A glycine, the only residue in the site without a side chain, lies among the polar and aliphatic groups on a helical face of YxaF, a putative HTH-type transcriptional regulator from Bacillaceae. The binder directed at this face is a 121-residue nanobody.

Target sequence: MKEKENAKDKLIKTASKLFQLQGYHGTGLNQILKESGAPKGSLYYHFPGGKEQLALESVQFTAQSIIKQINEGLNQSTDPIQAIQGFINDLAERFTKESAEEGIPIAAIALETSLSSETLRKACQTAYGSYQDIFSQKLIDAGFKVEKARELGVFLNALIEGSFLLSFTTGTNQPLQIAAEQIPTILKGS

Starting nanobody: DVQLVESGGGLVQPGGSLRLSCAASGFTFSIYTMGWFRQAPGKEREFIGSIFGLSGATFYAVSEKGRFTISRDNSKNTLYLQMNSLRPEDTAVYYCAANRVKDDFYDFDYWGQGTLVTVSS

Folding the sequences together gives this model.
Amino acid sequence: MKEKENAKDKLIKTASKLFQLQGYHGTGLNQILKESGAPKGSLYYHFPGGKEQLALESVQFTAQSIIKQINEGLNQSTDPIQAIQGFINDLAERFTKESAEEGIPIAAIALETSLSSETLRKACQTAYGSYQDIFSQKLIDAGFKVEKARELGVFLNALIEGSFLLSFTTGTNQPLQIAAEQIPTILKGS
Amino acid sequence: DVQLVESGGGLVQPGGSLRLSCAASGFTFSIYTMGWFRQAPGKEREFIGSIFGLSGATFYAVSEKGRFTISRDNSKNTLYLQMNSLRPEDTAVYYCAANRVKDDFYDFDYWGQGTLVTVSS
């Protein structure tokens, strides 16, 4: 009884981590079971759609965590420049510690599956859309016109994702620091 | 005053289709996330899906198998739910919901009164 409640959460958390590190095709269900500590029969009980369903729910779990983190970061200031710049600087600071081994949230699944699974493509689209909406809402609250805020939400999402990619391939947080430095220029006059 | 008014419910045969509408007023529709829920007799309210106001991205419950499509028309302040291949287990009261601040995919601040959908021979 207790194991059923814990088993689903353990499976989702373990899958989220492994998909983020190894990608969708690089992660097997047996590895997820073993590393989660969940009972062997629990996977198909909770996820009758198998690996694809588990990946879908893992993307949703990760996105839920990320939007909470973005909201918490942006709420540190009413000034959108300070809030967004501060958020990116915090990402850069965490990168120099442990985040390099965690991978980029959902990016591996998004790149690997968008041409091969409509279900996972849409799940990733929803996750990214939720990130974009938070940035856009912050800008709207600060007086930006809705259409400009939408465009900047997409831009900021792309900027942060690209800066993470470059930070991983260079082994430094400098691309994220550069992104943060550009925020005043990008947002001025808007 | 925020108001959400659902319409388009009714009796439909199994395999049929319905399009539900939700007319919204009292807030800036284009920036709100809108959602659909349903509640069958004696059951808890069940999330169907949502559509984000700014990005326009849709988010469907895992149990949804592609029979339902959520869309919105910001020029008419209206949310839609297109339901196809209806089954008797889709019989429920369908609710429109709205939220501006999104820190939980399933939590909504404003709710409509609901429209009854009955799927029966």

All structures and outcomes here are computed from models of the interface, not measured. Numbering runs sequentially along each chain rather than by an antibody scheme. Each step makes substitutions in the template, the best nanobody so far.

The first step, F52W, enlarges a CDR2 phenylalanine that rests on target Gly129, Ser130 and Asp133. Compared with the template, the variant is predicted to bind worse. Trp52 reaches target Ile67 but leaves Gly129, and CDR3 loses its backbone hydrogen bonds to target Gln64, suggesting that the larger ring disturbs the neighbouring loop.

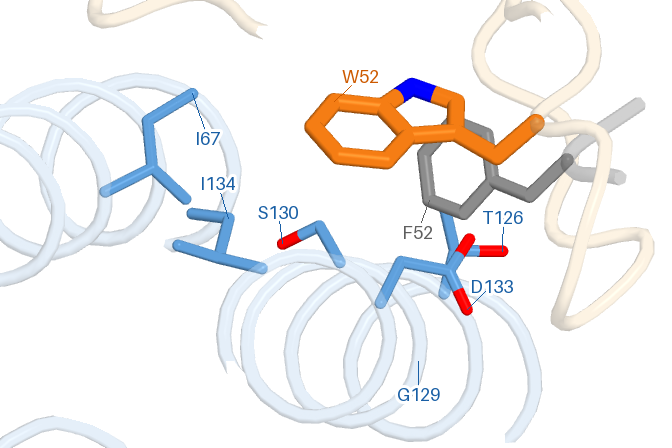
F52W, with the old side chain gray, the new one orange and target residues, including Ile67, Ser130 and Asp133, blue. Dashes in these pictures mark polar contacts in a single prediction; the text goes by what most predictions agree on, which may be fewer bonds.

F52W+F59W+D103T repeats that substitution while replacing CDR2 Phe59, which lies against target Gln60 and Thr126, and CDR3 Asp103, whose backbone bonds to target Gln64. Predicted binding gets better, and this becomes the template. Trp59 adds target Ala63, Ala127 and a hydrogen bond to Ser130, which phenylalanine cannot donate. Trp52 reaches target Ile67 and Ile134, while Thr103 only grazes the surface. The indoles may fill the space between helices, but no substitution can be credited alone.

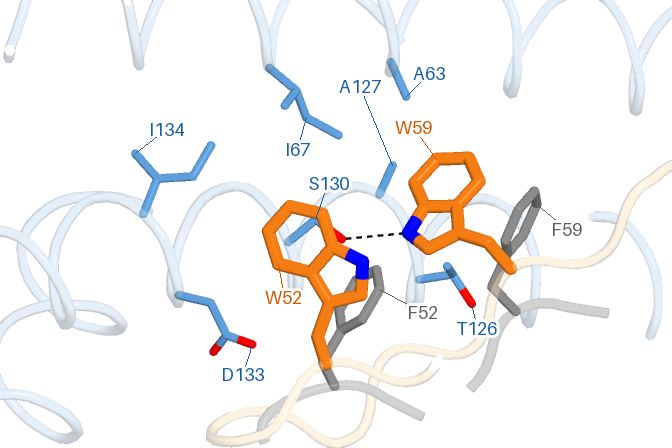
F52W+F59W beside target Ala63, Ile67, Ser130 and Ile134.

V101I lengthens a CDR3 valine that just brushes target Asp141. The substitution boosts predicted affinity and is carried forward. Ile101 settles against target Gln137, probably because the extra carbon closes a gap.

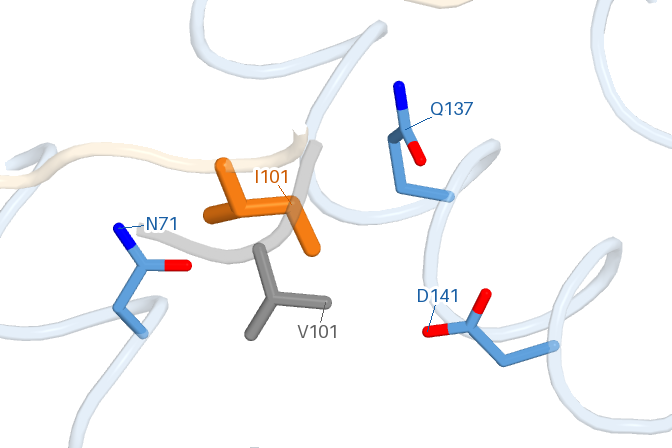
V101I with target Asn71, Gln137 and Asp141.

F105T removes a CDR3 ring that leans on target Gln64. With it in place, modelled binding falls. Thr105 keeps no lasting contact and appears too short to reach the helix.

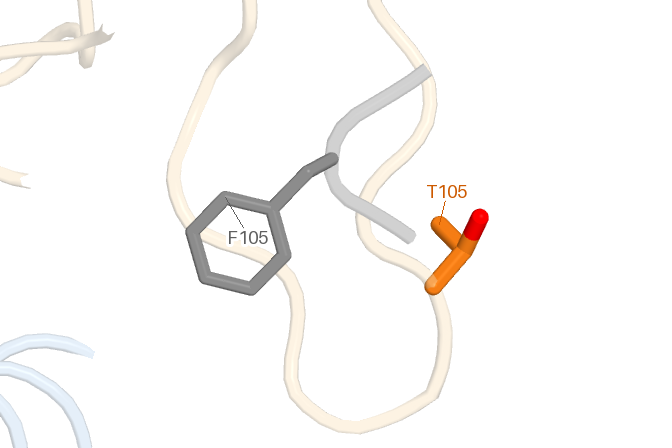
F105T, with the old binder laid onto the new pose and no target residue near enough to draw.

R100Q neutralises the CDR3 arginine that forms a salt bridge with target Asp141. The variant is expected to bind less tightly than the template. Gln100 merely skims target Gln137 and Asp141, so the missing charge pair is the likely cost.

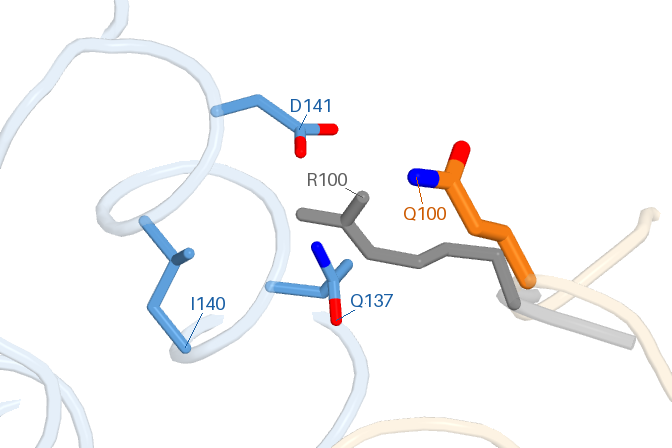
R100Q with target Gln137, Ile140 and Asp141.

W52R replaces the indole lying against target Ile67, Ser130, Asp133 and Ile134. Predicted binding suffers greatly, and the nanobody cannot be placed reliably. A charge may be poorly tolerated beside the isoleucines, despite the nearby aspartate.

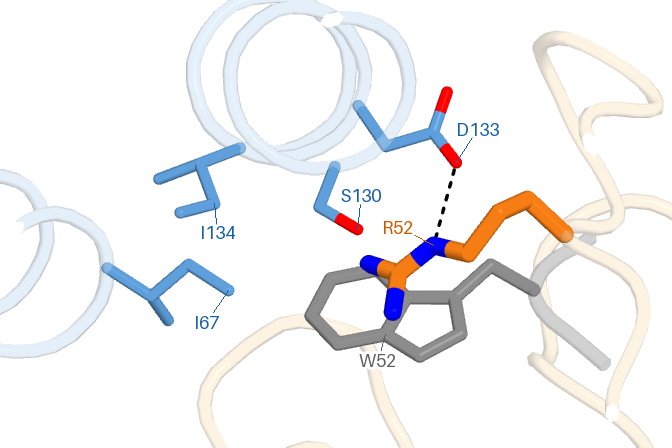
W52R with target Ile67, Ser130, Asp133 and Ile134.

W59L shrinks the residue that covers target Gln60, Ala63, Thr126 and Ala127 and bonds to Ser130. Its computed binding is judged far worse than the template's. Leu59 retains only target Gln60, and other CDR2 contacts slip, suggesting that the broad ring also seats the loop.

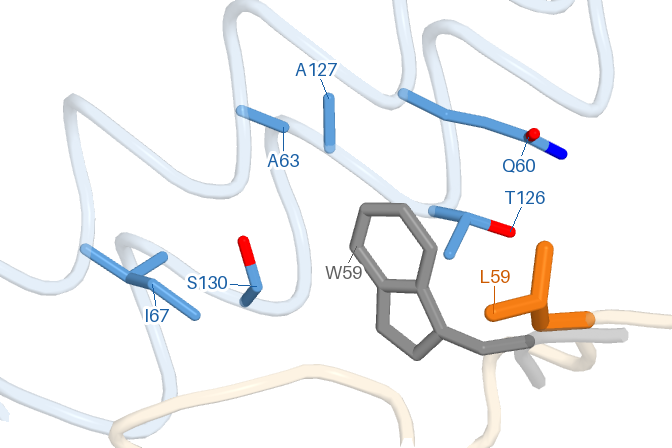
W59L with target Gln60, Ala63, Thr126 and Ser130.

L54N puts an amide in CDR2 where leucine meets target Asp133, Ser136 and Ile140. Here predicted binding gets much worse. Asn54 makes only glancing contact, while binder Ile31 and Ile101 lose target Val146 and Gln137, respectively. A polar group seems a poor partner for this partly hydrophobic patch.

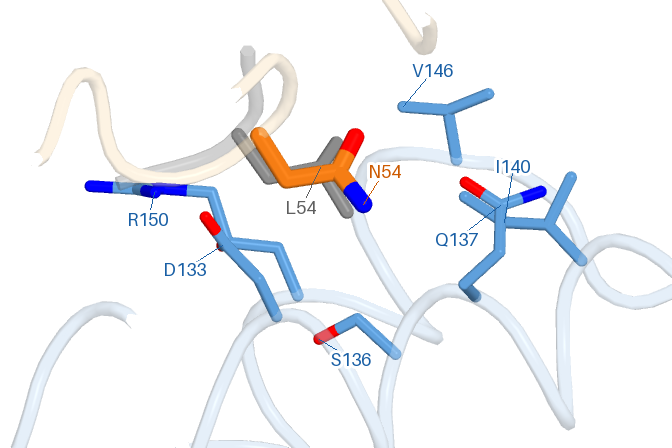
L54N with target Asp133, Ser136 and Ile140.

F105D exchanges the ring on target Gln64 for a carboxylate. The substitution severely compromises predicted affinity. Like threonine, Asp105 finds no stable partner, and the cost of desolvating its charge may explain the larger loss.

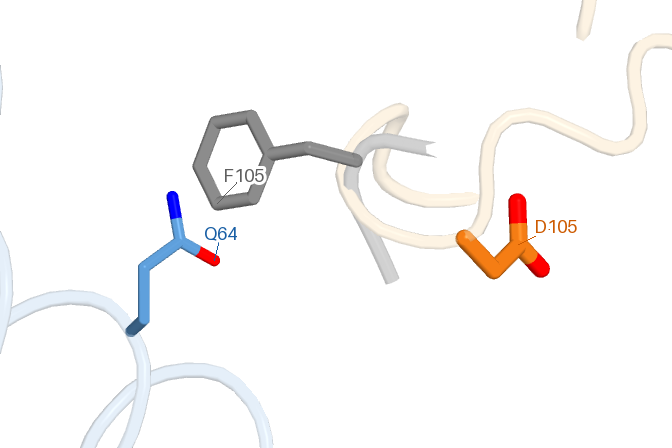
F105D with target Gln64.

I101Y+T103V+F105Y alters CDR3, where Ile101 rests on target Gln137, Thr103 grazes target Ile67 and Asn71, and Phe105 meets target Gln64. With these in place, modelled binding falls steeply. Tyr101 shifts to target Asp141, while Val103 and Tyr105 scarcely engage. The tyrosines may fit poorly, but the effects cannot be separated.

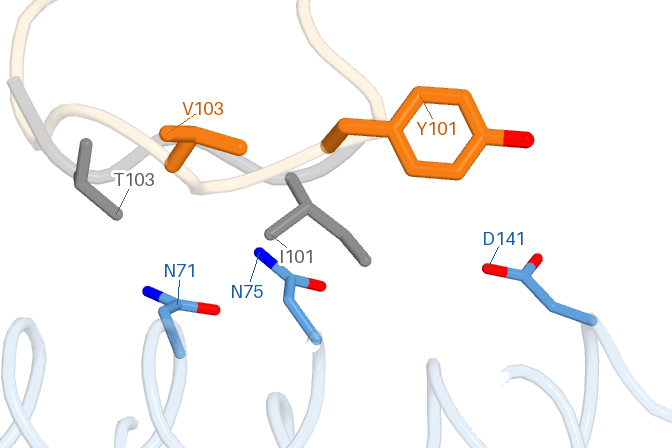
I101Y+T103V with target Asn71, Asn75 and Asp141, the old binder laid onto the new pose.

S55N enlarges a CDR2 serine that sits on target Gly129 and hydrogen-bonds to its backbone and to Asp133. The variant is expected to bind far less tightly than the template. No dependable arrangement of the complex emerges. The hollow above the glycine probably admits a hydroxyl but not a bulkier amide.

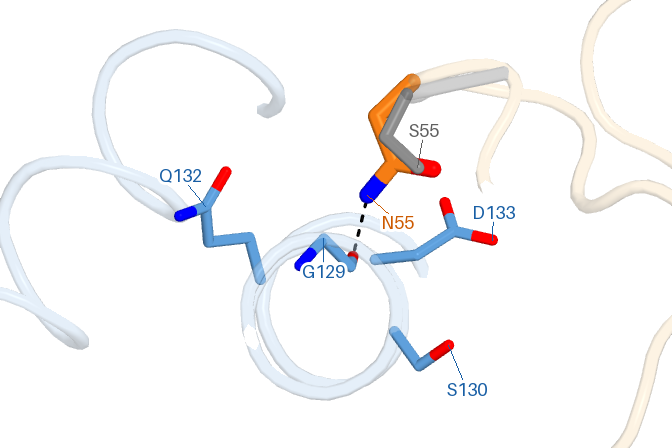
S55N with target Gly129, Ser130, Gln132 and Asp133.

N99G removes a CDR3 side chain that has no persistent contact with the target. Predicted binding improves, and the variant becomes the template. Gly99 makes no steady contact either, but binder Trp59 gains target Gln64 and binder Thr103 gains target Glu72, while binder Leu54 loosens. Glycine may let the loop settle differently, although the contacts do not establish this.

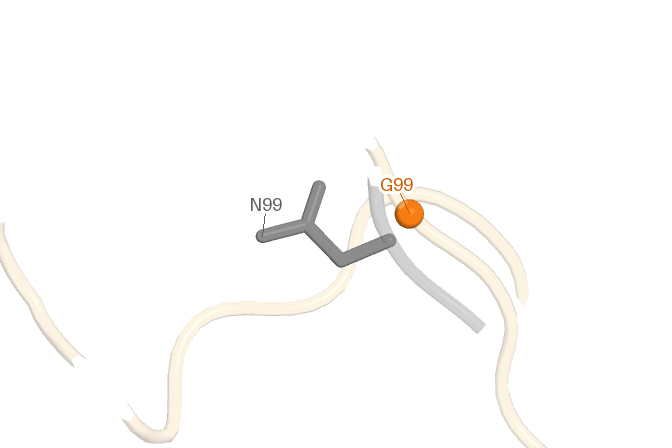
N99G, with no target residue near enough to draw.

W52L+R100Y+I101Y replaces the indole on target Ile67, Ser130 and Asp133, the arginine paired with target Asp141, and the isoleucine now against target Asp133, Ile134 and Gln137. Against the template, computed binding is judged far worse. The complex has no trustworthy pose, perhaps because packing and the salt bridge are lost together.

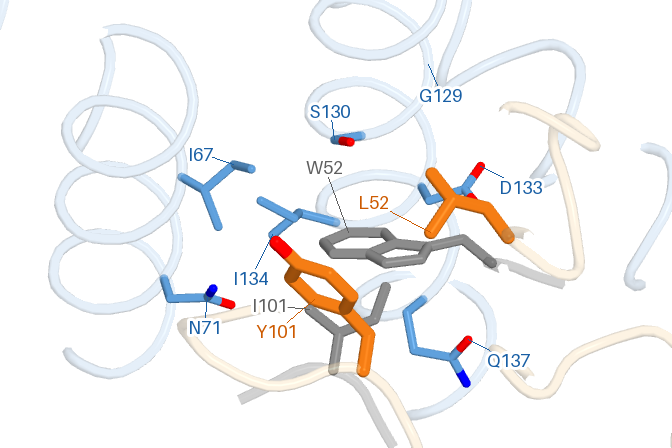
W52L+I101Y with target Ile67, Asp133, Ile134 and Gln137.

L54N returns on a template whose leucine only brushes target Asp133, Ser136, Ile140 and Val146. Predicted binding gets worse. Asn54 is similarly peripheral, so the contacts explain little, though a milder penalty than before fits a leucine with less packing to lose.

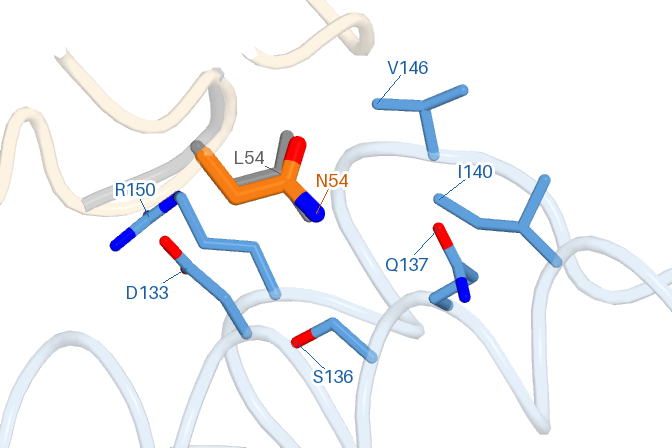
L54N with target Ser136, Ile140, Val146 and Arg150.

K102Q changes a CDR3 lysine whose backbone bonds to target Asn71. The substitution strongly compromises predicted affinity. That bond survives, but binder Trp59 loses target Gln64 and Ile67, amid gains and losses elsewhere. The lysine's charge may suit this rather acidic face, but its own contacts do not explain the result.

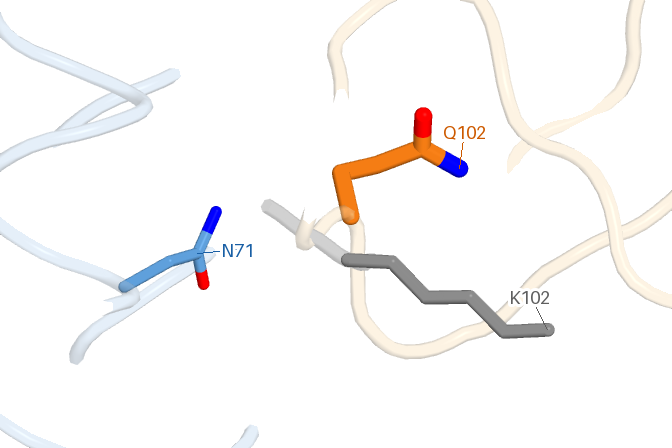
K102Q with target Asn71.

T103Y introduces a ring where threonine now touches target Lys68 and Glu72. With it in place, modelled binding falls sharply. Tyr103 keeps target Glu72 and gains a hydrogen bond to Asn75, yet binder Ile101 loses its hold on target Gln137. The bulky ring may lever CDR3 away from that helix.

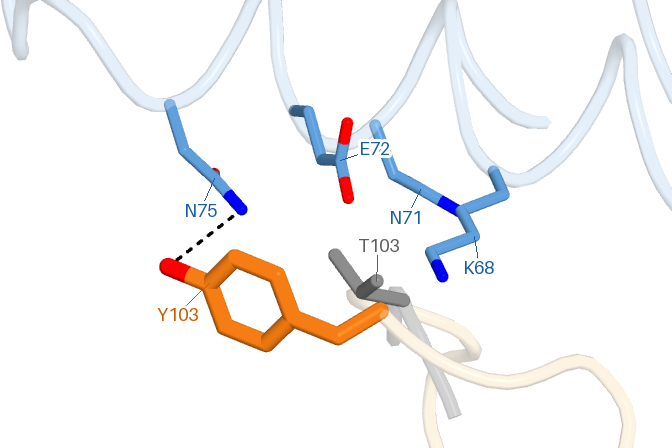
T103Y with target Lys68, Glu72 and Asn75.

L54K places a charge where leucine skims target Asp133, Ser136, Ile140 and Val146. The variant is expected to bind much less tightly than the template, and its placement is uncertain. Lysine plausibly suits neither the aliphatic surface nor nearby target Arg150.

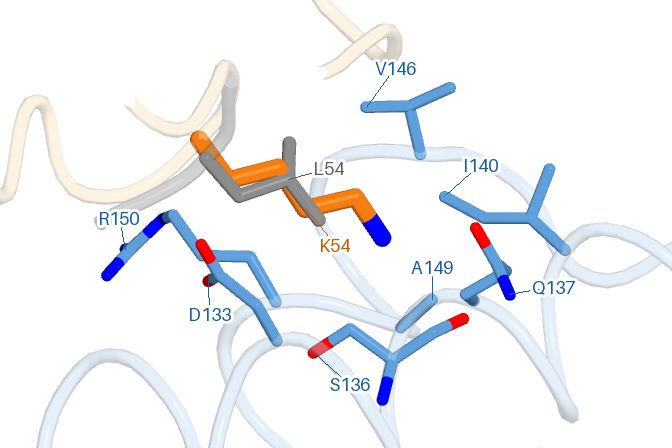
L54K with target Ile140, Val146 and Arg150, the variant laid onto the earlier design's pose.

Y106S truncates a CDR3 tyrosine that hardly reaches target Gln64. Predicted binding suffers badly. Ser106 has no lasting contact, and CDR3 loses its backbone hydrogen bonds to target Gln137 and Asn71 and its packing on Glu72. The ring may therefore brace the loop.

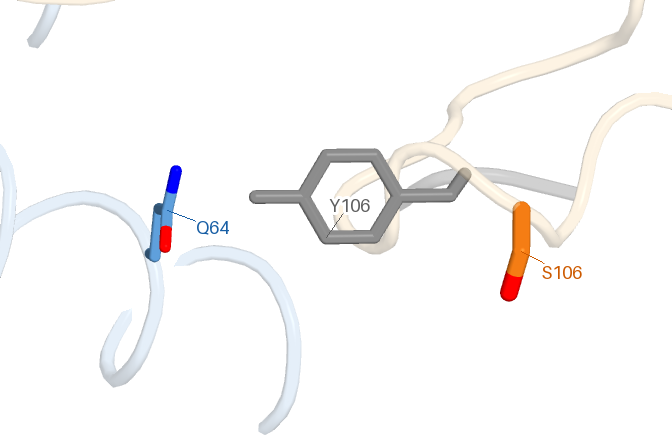
Y106S with target Gln64.

The best design overall carries F52W+F59W+N99G+V101I+D103T. It is predicted to bind far better than the starting nanobody, through a confidently modelled interface.

Final nanobody: DVQLVESGGGLVQPGGSLRLSCAASGFTFSIYTMGWFRQAPGKEREFIGSIWGLSGATWYAVSEKGRFTISRDNSKNTLYLQMNSLRPEDTAVYYCAAGRIKTDFYDFDYWGQGTLVTVSS

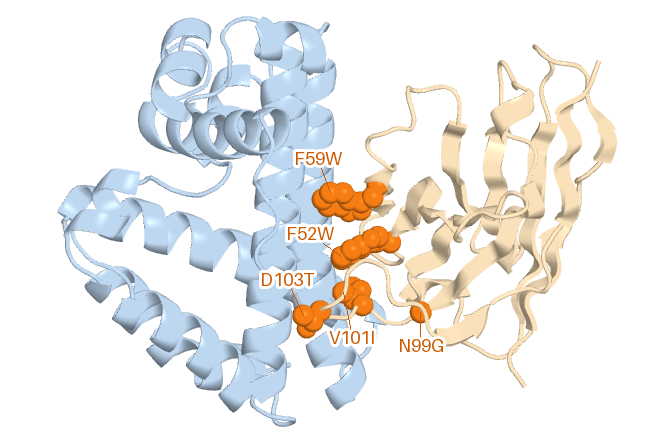
The final complex, with the target pale blue, the binder pale orange and side chains that differ from the start as orange spheres.

Against this face of YxaF, the predictions favor a CDR2 that combines broad rings with one small polar residue. Binder Trp59 spans the target from Gln60 and Ile67 across to Thr126 and bonds to Ser130, while binder Ser55 fits against target Gly129 and Asp133. Binder Trp52 covers target Ile67, Ser130 and Asp133, but it enters the design only alongside F59W+D103T and is unfavorable alone. At binder position 54, leucine is preferred to asparagine or lysine.

In CDR3, the predictions favor Arg100 opposite target Asp141, Ile101 on target Gln137, a compact Thr103 near target Lys68 and Glu72, and Phe105 over target Gln64 and Ile67. Binder Gly99, Lys102 and Tyr106 also matter despite little side-chain contact, possibly through loop shape or charge. The binder changes to avoid are charges at 52, 54 or 105, loss of charge at 100 or 102, smaller side chains at 59, 105 or 106, and added bulk at 55 or 103.